# Side-chain swaps in a nanobody against Helicobacter molybdopterin-guanine dinucleotide biosynthesis protein B

Target sequence: MAQNKAHSPIVMAFSGRSNSGKTTLICKLCEYISAQKHTARIAVIKHDPKDKAVFDTQGKDSYKFFQRANAVAVISPTRITMQAKIESSNATLTQKNALNALLADFKDYDYIFIEGLRDLSGDIAHLRRIVVARGEVDSIYIPYASAFAIDESVKNAHIIPSHIKILDINHIAHIARYIDVNL

Starting nanobody sequence: DVQLVESGGGLVQPGGSLRLSCAASGFTFSSYAMGWFRQAPGKEREFIGAINGDGGDTYYAVSEKGRFTISRDNSKNTLYLQMNSLRPEDTAVYYCAANERANSVISGKNMYNYWGQGTLVTVSS

In silico complex, binder last:
Amino acid sequence: MAQNKAHSPIVMAFSGRSNSGKTTLICKLCEYISAQKHTARIAVIKHDPKDKAVFDTQGKDSYKFFQRANAVAVISPTRITMQAKIESSNATLTQKNALNALLADFKDYDYIFIEGLRDLSGDIAHLRRIVVARGEVDSIYIPYASAFAIDESVKNAHIIPSHIKILDINHIAHIARYIDVNL
Amino acid sequence: DVQLVESGGGLVQPGGSLRLSCAASGFTFSSYAMGWFRQAPGKEREFIGAINGDGGDTYYAVSEKGRFTISRDNSKNTLYLQMNSLRPEDTAVYYCAANERANSVISGKNMYNYWGQGTLVTVSS
Repeated sequence: MAQNKAHSPIVMAFSGRSNSGKTTLICKLCEYISAQKHTARIAVIKHDPKDKAVFDTQGKDSYKFFQRANAVAVISPTRITMQAKIESSNATLTQKNALNALLADFKDYDYIFIEGLRDLSGDIAHLRRIVVARGEVDSIYIPYASAFAIDESVKNAHIIPSHIKILDINHIAHIARYIDVNL
Repeated sequence: DVQLVESGGGLVQPGGSLRLSCAASGFTFSSYAMGWFRQAPGKEREFIGAINGDGGDTYYAVSEKGRFTISRDNSKNTLYLQMNSLRPEDTAVYYCAANERANSVISGKNMYNYWGQGTLVTVSS
């Protein structure tokens, strides 16, 4: 049988050092899955713990509103854009709550891909994580990894415990199958 | 000690076929993923494809376009490469390699612990 009664998205986090290829891998997976499953809906969440993202241009109405209001939404014929401030003395808890709210908002998607999240997991029980590495595996990620996605530049792959699967970062089809099948 | 010995190389005309074998000894063959690589003169060693320990999962380089088939017979400790529709650019020394992670089917040559000596395949122009 049996249908998967819940229309629950497949959730996969992609962790690793800056410039390890996380963004590239996520983009290639989105392209691949969309080509294979034309109707698939994919959401992407990026965790920006250093608050470095820039989403708006000084001088625009939305920018002026956001300087003075706690949230701004812009509705157009083809898209909705929203910015909201997080206000709390406990930034980690507030980000965890925001992550959980985003996951709920995206509940009707087929996939939710999350870039980042080494230190922030929300309330996702059994969150699956692909750790992306180039050059060197950073041992701090080993306790979090469901699998590693690496290329041949990685010289210390031997430190990855034998029970953790190693995926070839360039084999997009194989990684997509891994994401779809929990084995 | 661990040994991997390739055989079956030789001279073949364009469009022809060859089957390479790799005899393995000195380790539990089914506990290793196996790979085929090749190296043309003056070039880096190139990934052809790989197969996991029980033979259930295979991965091929995109450039092969379905011309090559990897298989293994764990009862004979032997890895095979069937090559069809051979072209002059397939001329190379062909190597088998063993990866101690039986379930990690991967293209990176640095993931392979043991290597054979190679067998020469020449496709006449």

The site on this Helicobacter protein lay near the end of the target chain. It comprised strand residues I150 and K165 to D168, helix residues A157, H174 and R177, and nearby loops. Numbering ran sequentially along each chain, without an antibody scheme.

The 125-residue binder approached mainly through its third binding loop, CDR3. Its R101 and N110 hydrogen-bonded to target backbone, S104, I106 and S107 met the strand residues, K109 paired with target E152, and M111 rested on target A157. From CDR2, Y59 lay against target D168 and H171.

Nothing was measured in a laboratory: structures and outcomes alike were computed. Each trial was built on, and compared with, the best design up to that point, called the current lead. All swaps were in the binder.

## Trial 1: Y59→W/S107→A

In this binder, Y59→W/S107→A boosted predicted binding. The broader tryptophan ring kept the contacts with target D168 and H171 and also reached N170. Alanine gave up the serine's side-chain hydrogen bond to target D168 but preserved the one made through its backbone.

Elsewhere, binder R101 gained a hydrogen bond to the backbone of target I164, and binder V105 settled against target H171. Neither swap could be credited alone, and both entered the current lead.

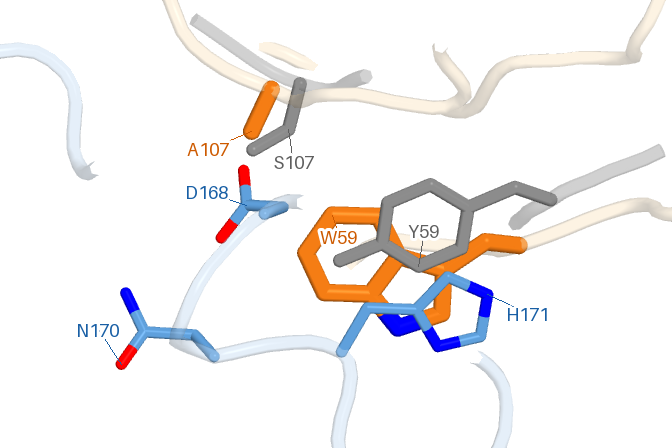
Y59→W/S107→A beside target D168, N170 and H171, with old side chains in gray, new ones in orange and target residues in blue. Here and below, any dashes link polar atoms that lie close in one sampled model; only those that persist from model to model count as bonds in the text.

## Trial 2: V105→P

The prediction for V105→P was an improvement. Valine had leaned on target H171, whereas proline lay against H174 in the helix. Proline's ring restricts the backbone, so it may have steadied CDR3 in a suitable shape while offering the histidine a compact nonpolar surface. The swap was carried forward.

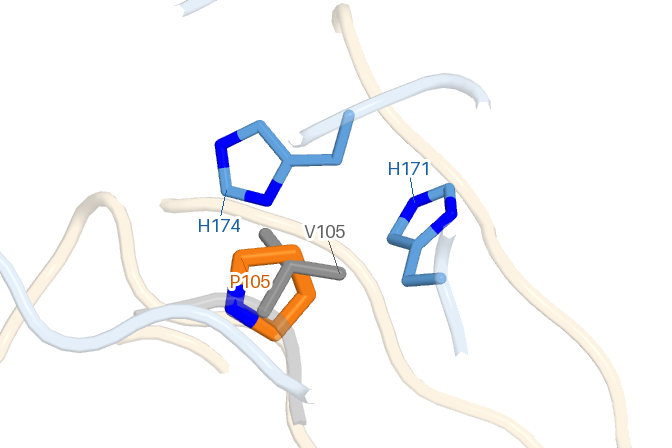
V105→P with target H171 and H174.

## Trial 3: D57→T/W59→Q

As a result of D57→T/W59→Q, much of the predicted affinity was lost. In the current lead, D57 of CDR2 hydrogen-bonded to target H171 and formed a salt bridge with R177. Threonine lacks the charge for that bridge, and glutamine lacks tryptophan's flat aromatic face. Either loss could have mattered, but the variant could not be placed reliably on the target, leaving its contacts unknown. Neither swap was kept.

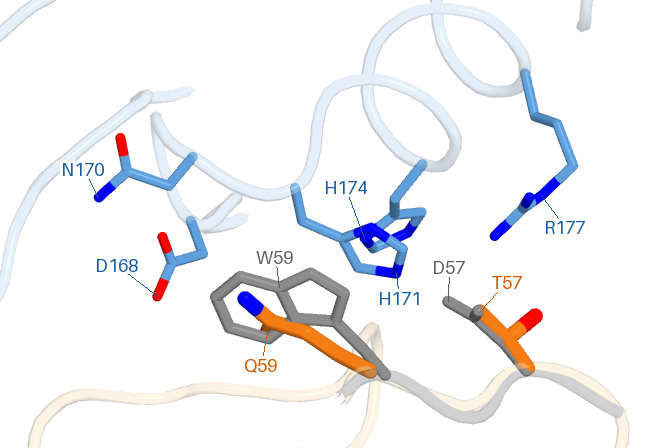
D57→T/W59→Q laid onto the earlier design's pose, with target D168, N170, H171, H174 and R177.

## Trial 4: R101→Q/N103→D

Carrying R101→Q/N103→D, the modelled complex appeared far less stable than the current lead. Binder R101 had hydrogen-bonded to the backbone of target I160 and I164 while lying along I166. Binder N103 had only grazed target K165, I166 and H174.

Arginine's long arm and multiple donors suit backbone carbonyls, so shortening it to glutamine was a plausible cause. With paired swaps and no dependable structure, this remained an inference. The pair was dropped.

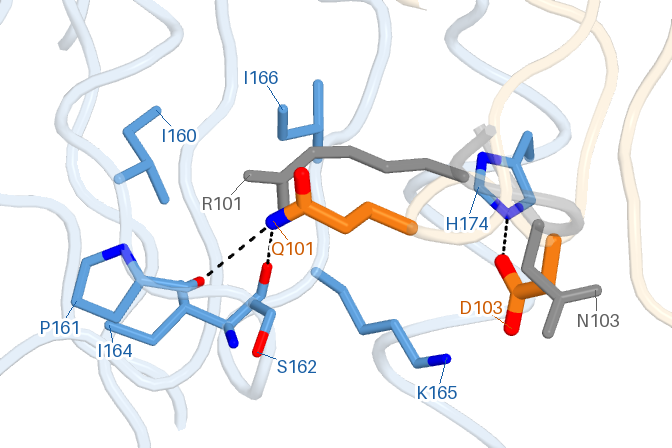
R101→Q/N103→D with target residues including I160, I164, K165 and I166.

## Trial 5: T58→Y/P105→L

The sequence containing T58→Y/P105→L was predicted to bind much more loosely. Binder T58 had brushed target H171, and the larger tyrosine found no lasting partner. Leucine gave up proline's seat on target H174 for a faint contact with D168, and binder D57 lost its hydrogen bond to target H171. Added bulk or a more flexible CDR3 may have disturbed the fit, and the current lead stood.

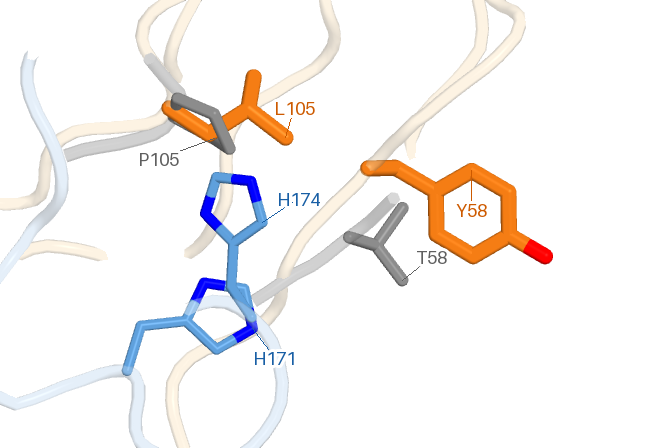
T58→Y/P105→L near target H171 and H174.

## Trial 6: W59→A

With W59→A, predicted binding worsened. Without the ring that had covered target D168, N170 and H171, the binder shifted, bringing A59 against target H174 and binder F47 against H171. Binder D57 exchanged its target partners H171 and R177 for H174 and K165, while binder R101 lost its bond to the backbone of target I164.

The new contacts evidently did not compensate, suggesting that a large ring at 59 helped set the binder's position. Tryptophan stayed.

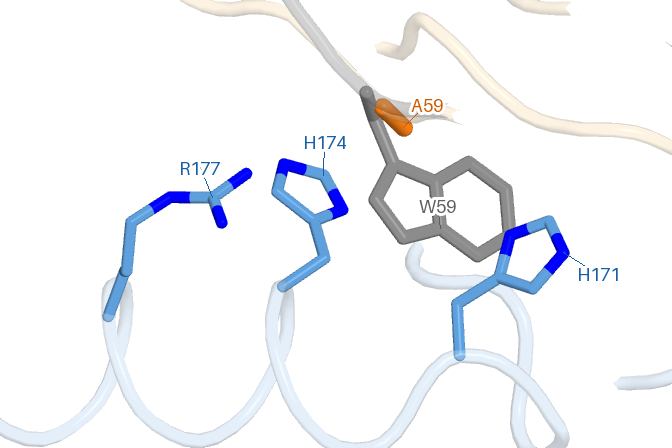
W59→A with the old binder laid onto the new pose, beside target H171, H174 and R177.

## Trial 7: N103→D/S104→L

In this binder, N103→D/S104→L sharply reduced predicted binding. Binder S104 had nestled against target I166 and hydrogen-bonded to its backbone, whereas N103 had made only marginal contact. Leucine has no hydroxyl and needs more room, so it may have crowded the target strand. No trustworthy arrangement emerged to confirm this, and the variant was set aside.

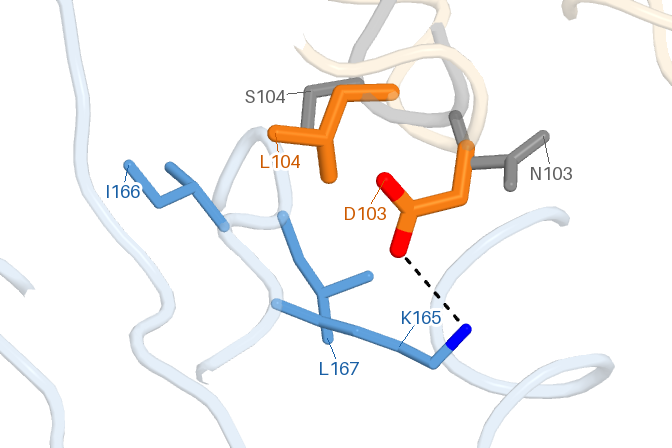
N103→D/S104→L beside target K165, I166 and L167.

## Trial 8: N103→Q

The computed verdict on N103→Q was a setback. Glutamine keeps asparagine's amide and adds a methylene, and it skimmed the same target residues, K165, I166 and H174. The contacts did not explain the decline. The current lead retained N103.

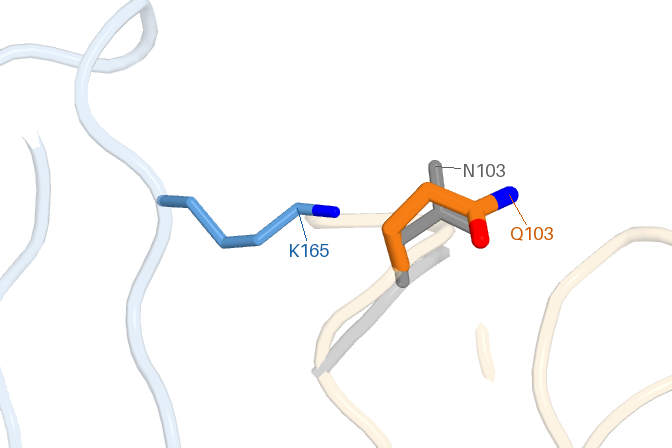
N103→Q next to target K165.

## Trial 9: W59→T/I106→H

As a result of W59→T/I106→H, predicted affinity fell. Threonine touched and hydrogen-bonded to target H171 but no longer covered D168 or N170. Histidine kept isoleucine's contacts with target I150 and D168, reached D151 and hydrogen-bonded to the I150 backbone.

Binder D57 lost its bond to target H171 and picked up K165 and H174, while the backbone of binder T58 bonded to target R177. Polar groups must shed water to pair up, so these additions may have been worth less than the nonpolar surface removed. Neither swap was adopted.

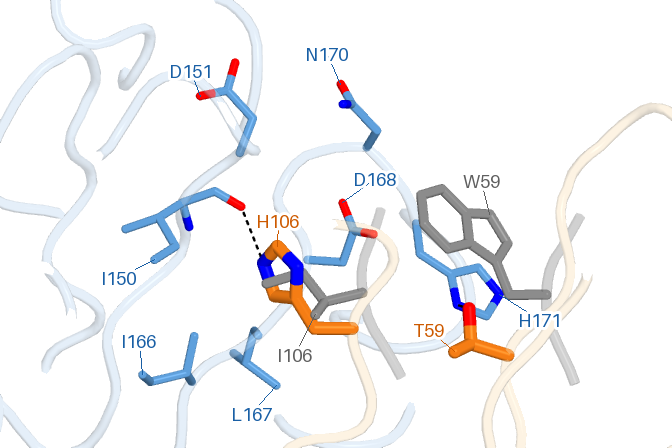
W59→T/I106→H with target residues including I150, D151, D168 and H171.

## Trial 10: D57→A/S104→Q

Carrying D57→A/S104→Q, the predicted complex looked much less stable than the current lead. Alanine removed the carboxylate that had engaged target H171 and R177. Glutamine can form hydrogen bonds, but may have been too long for serine's place beside target I166. The binder's position was too uncertain to interpret, and the two effects could not be separated. D57 and S104 remained.

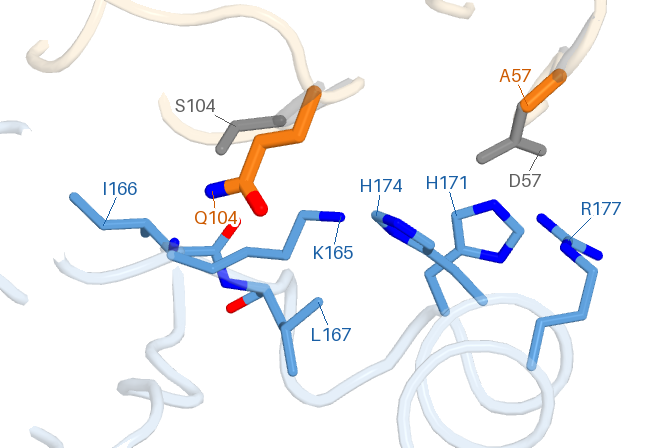
D57→A/S104→Q laid onto the earlier design's pose, with target residues including I166, H171 and R177.

## Trial 11: D57→Y/T58→R

The sequence containing D57→Y/T58→R was expected to bind far more loosely. Tyrosine could not replace the salt bridge to target R177, and arginine added positive charge where T58 had only brushed target H171. A more positive CDR2 probably suited the neighbourhood of R177 poorly, although the prediction gave no reliable geometry to inspect. The current lead was unchanged.

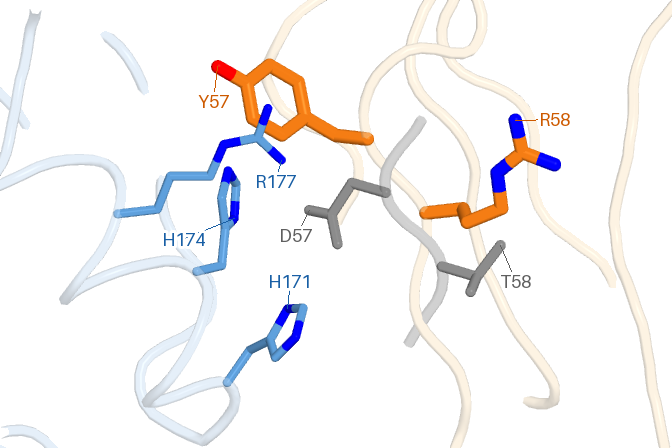
D57→Y/T58→R with target H171, H174 and R177.

## Trial 12: A107→R

For A107→R, the consequence was weaker predicted binding. The backbone hydrogen bond to target D168 survived, but alanine's contact with target E152 disappeared. Arginine formed no salt bridge with either acid. Opposite charges need suitable geometry to pair, and this long side chain apparently lacked it. Alanine was kept.

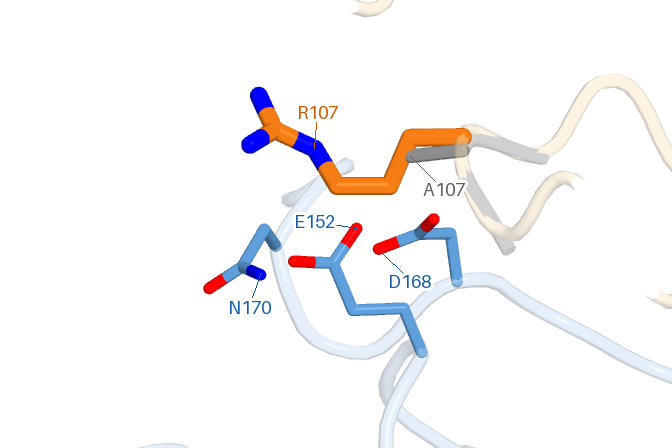
A107→R with target E152, D168 and N170.

## Trial 13: W59→Y/N103→D

In this binder, W59→Y/N103→D strengthened predicted binding. Tyrosine, the starting residue at 59, covered target D168, N170 and H171 as tryptophan had, and added a hydrogen bond to D168. Aspartate turned a marginal contact into a salt bridge with target K165. Binder D57 also settled against target H171, while binder S104 lost its packing against target I166.

Both swaps joined the current lead. Since N103→D was compatible with a gain here, the losses in trials 4 and 7 more likely arose from R101→Q and S104→L.

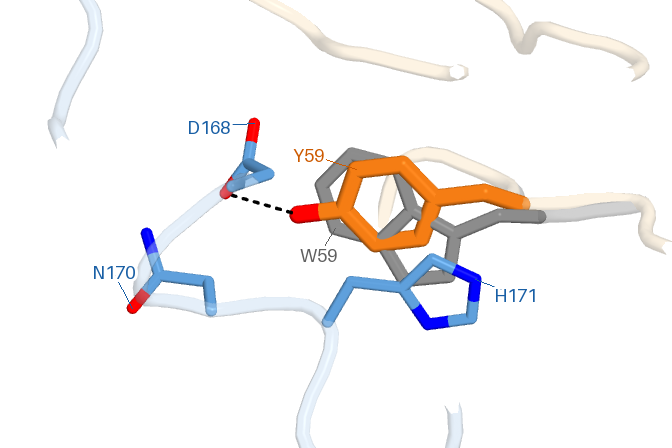
W59→Y beside target D168, N170 and H171.

## Trial 14: Y59→F

The prediction for Y59→F was a roughly neutral change. Phenylalanine lost the hydrogen bond to target D168 but maintained the ring's contacts with D168, N170 and H171. The ring therefore seemed to matter more than the hydroxyl, which pointed indirectly to the salt bridge as a source of the previous gain. The current lead kept tyrosine.

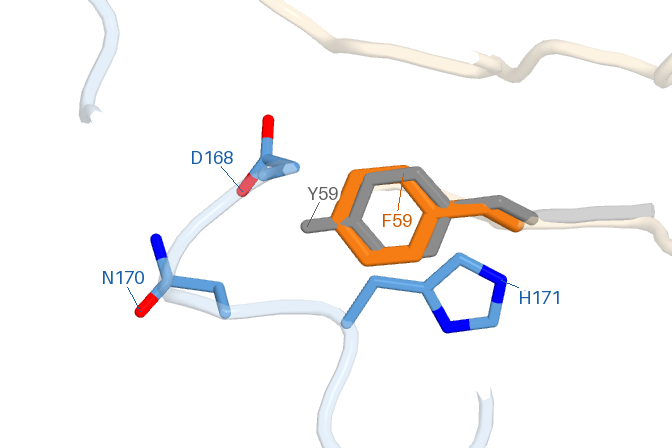
Y59→F beside target D168, N170 and H171.

## Trial 15: D103→Y

As a result of D103→Y, predicted affinity dropped steeply. The swap removed the charge that had paired with target K165, and no convincing bound arrangement emerged. Neutral asparagine had been tolerated here, so tyrosine's bulk probably added to the cost, in keeping with the setback from the longer glutamine. D103 stayed.

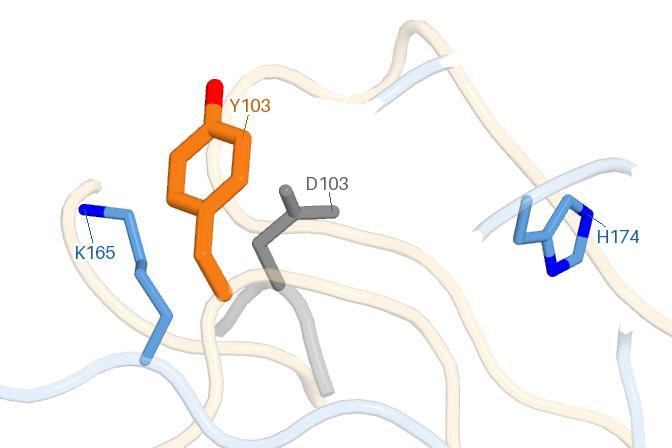
D103→Y with target K165 and H174.

## The final design and what the target wanted

The best design came from trial 13 and ranked far above the start in predicted binding, with a confidently modelled interface. It differed from the start by N103→D/V105→P/S107→A.

Final sequence: DVQLVESGGGLVQPGGSLRLSCAASGFTFSSYAMGWFRQAPGKEREFIGAINGDGGDTYYAVSEKGRFTISRDNSKNTLYLQMNSLRPEDTAVYYCAANERADSPIAGKNMYNYWGQGTLVTVSS

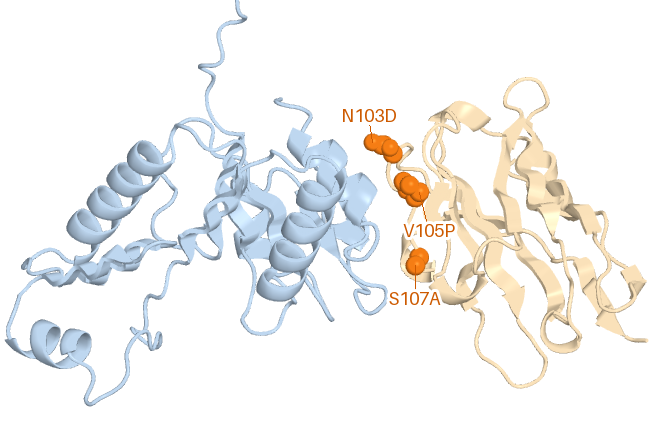
The whole final complex, with the target in pale blue, the binder in pale orange and the side chains that differ from the start as orange spheres.

In CDR2, the predictions favored an aromatic ring at 59 over target D168, N170 and H171, with tyrosine, phenylalanine and tryptophan all serving. They also appeared to favor an acid at 57 facing target H171 and R177, although D57 was only ever replaced alongside another residue.

In CDR3, they favored a short acid at 103 for target K165, proline at 105 against target H174, and a small residue at 107, whose backbone bonded to target D168. Paired swaps suggested keeping binder R101 and S104 for their bonds to target backbone, and nonpolar I106 against target I150. Binder N110 bonded to the backbone of target V154, and M111 lay against target I150 and I166, but neither was varied.

The predictions argued against removing the ring at 59, making CDR2 more positive, shortening R101, or placing larger side chains at 103, 104, 105 or 107. Extra hydrogen bonds alone were a poor guide to predicted affinity: the favored designs combined well-placed acids and an aromatic ring with a compact loop along the target strand.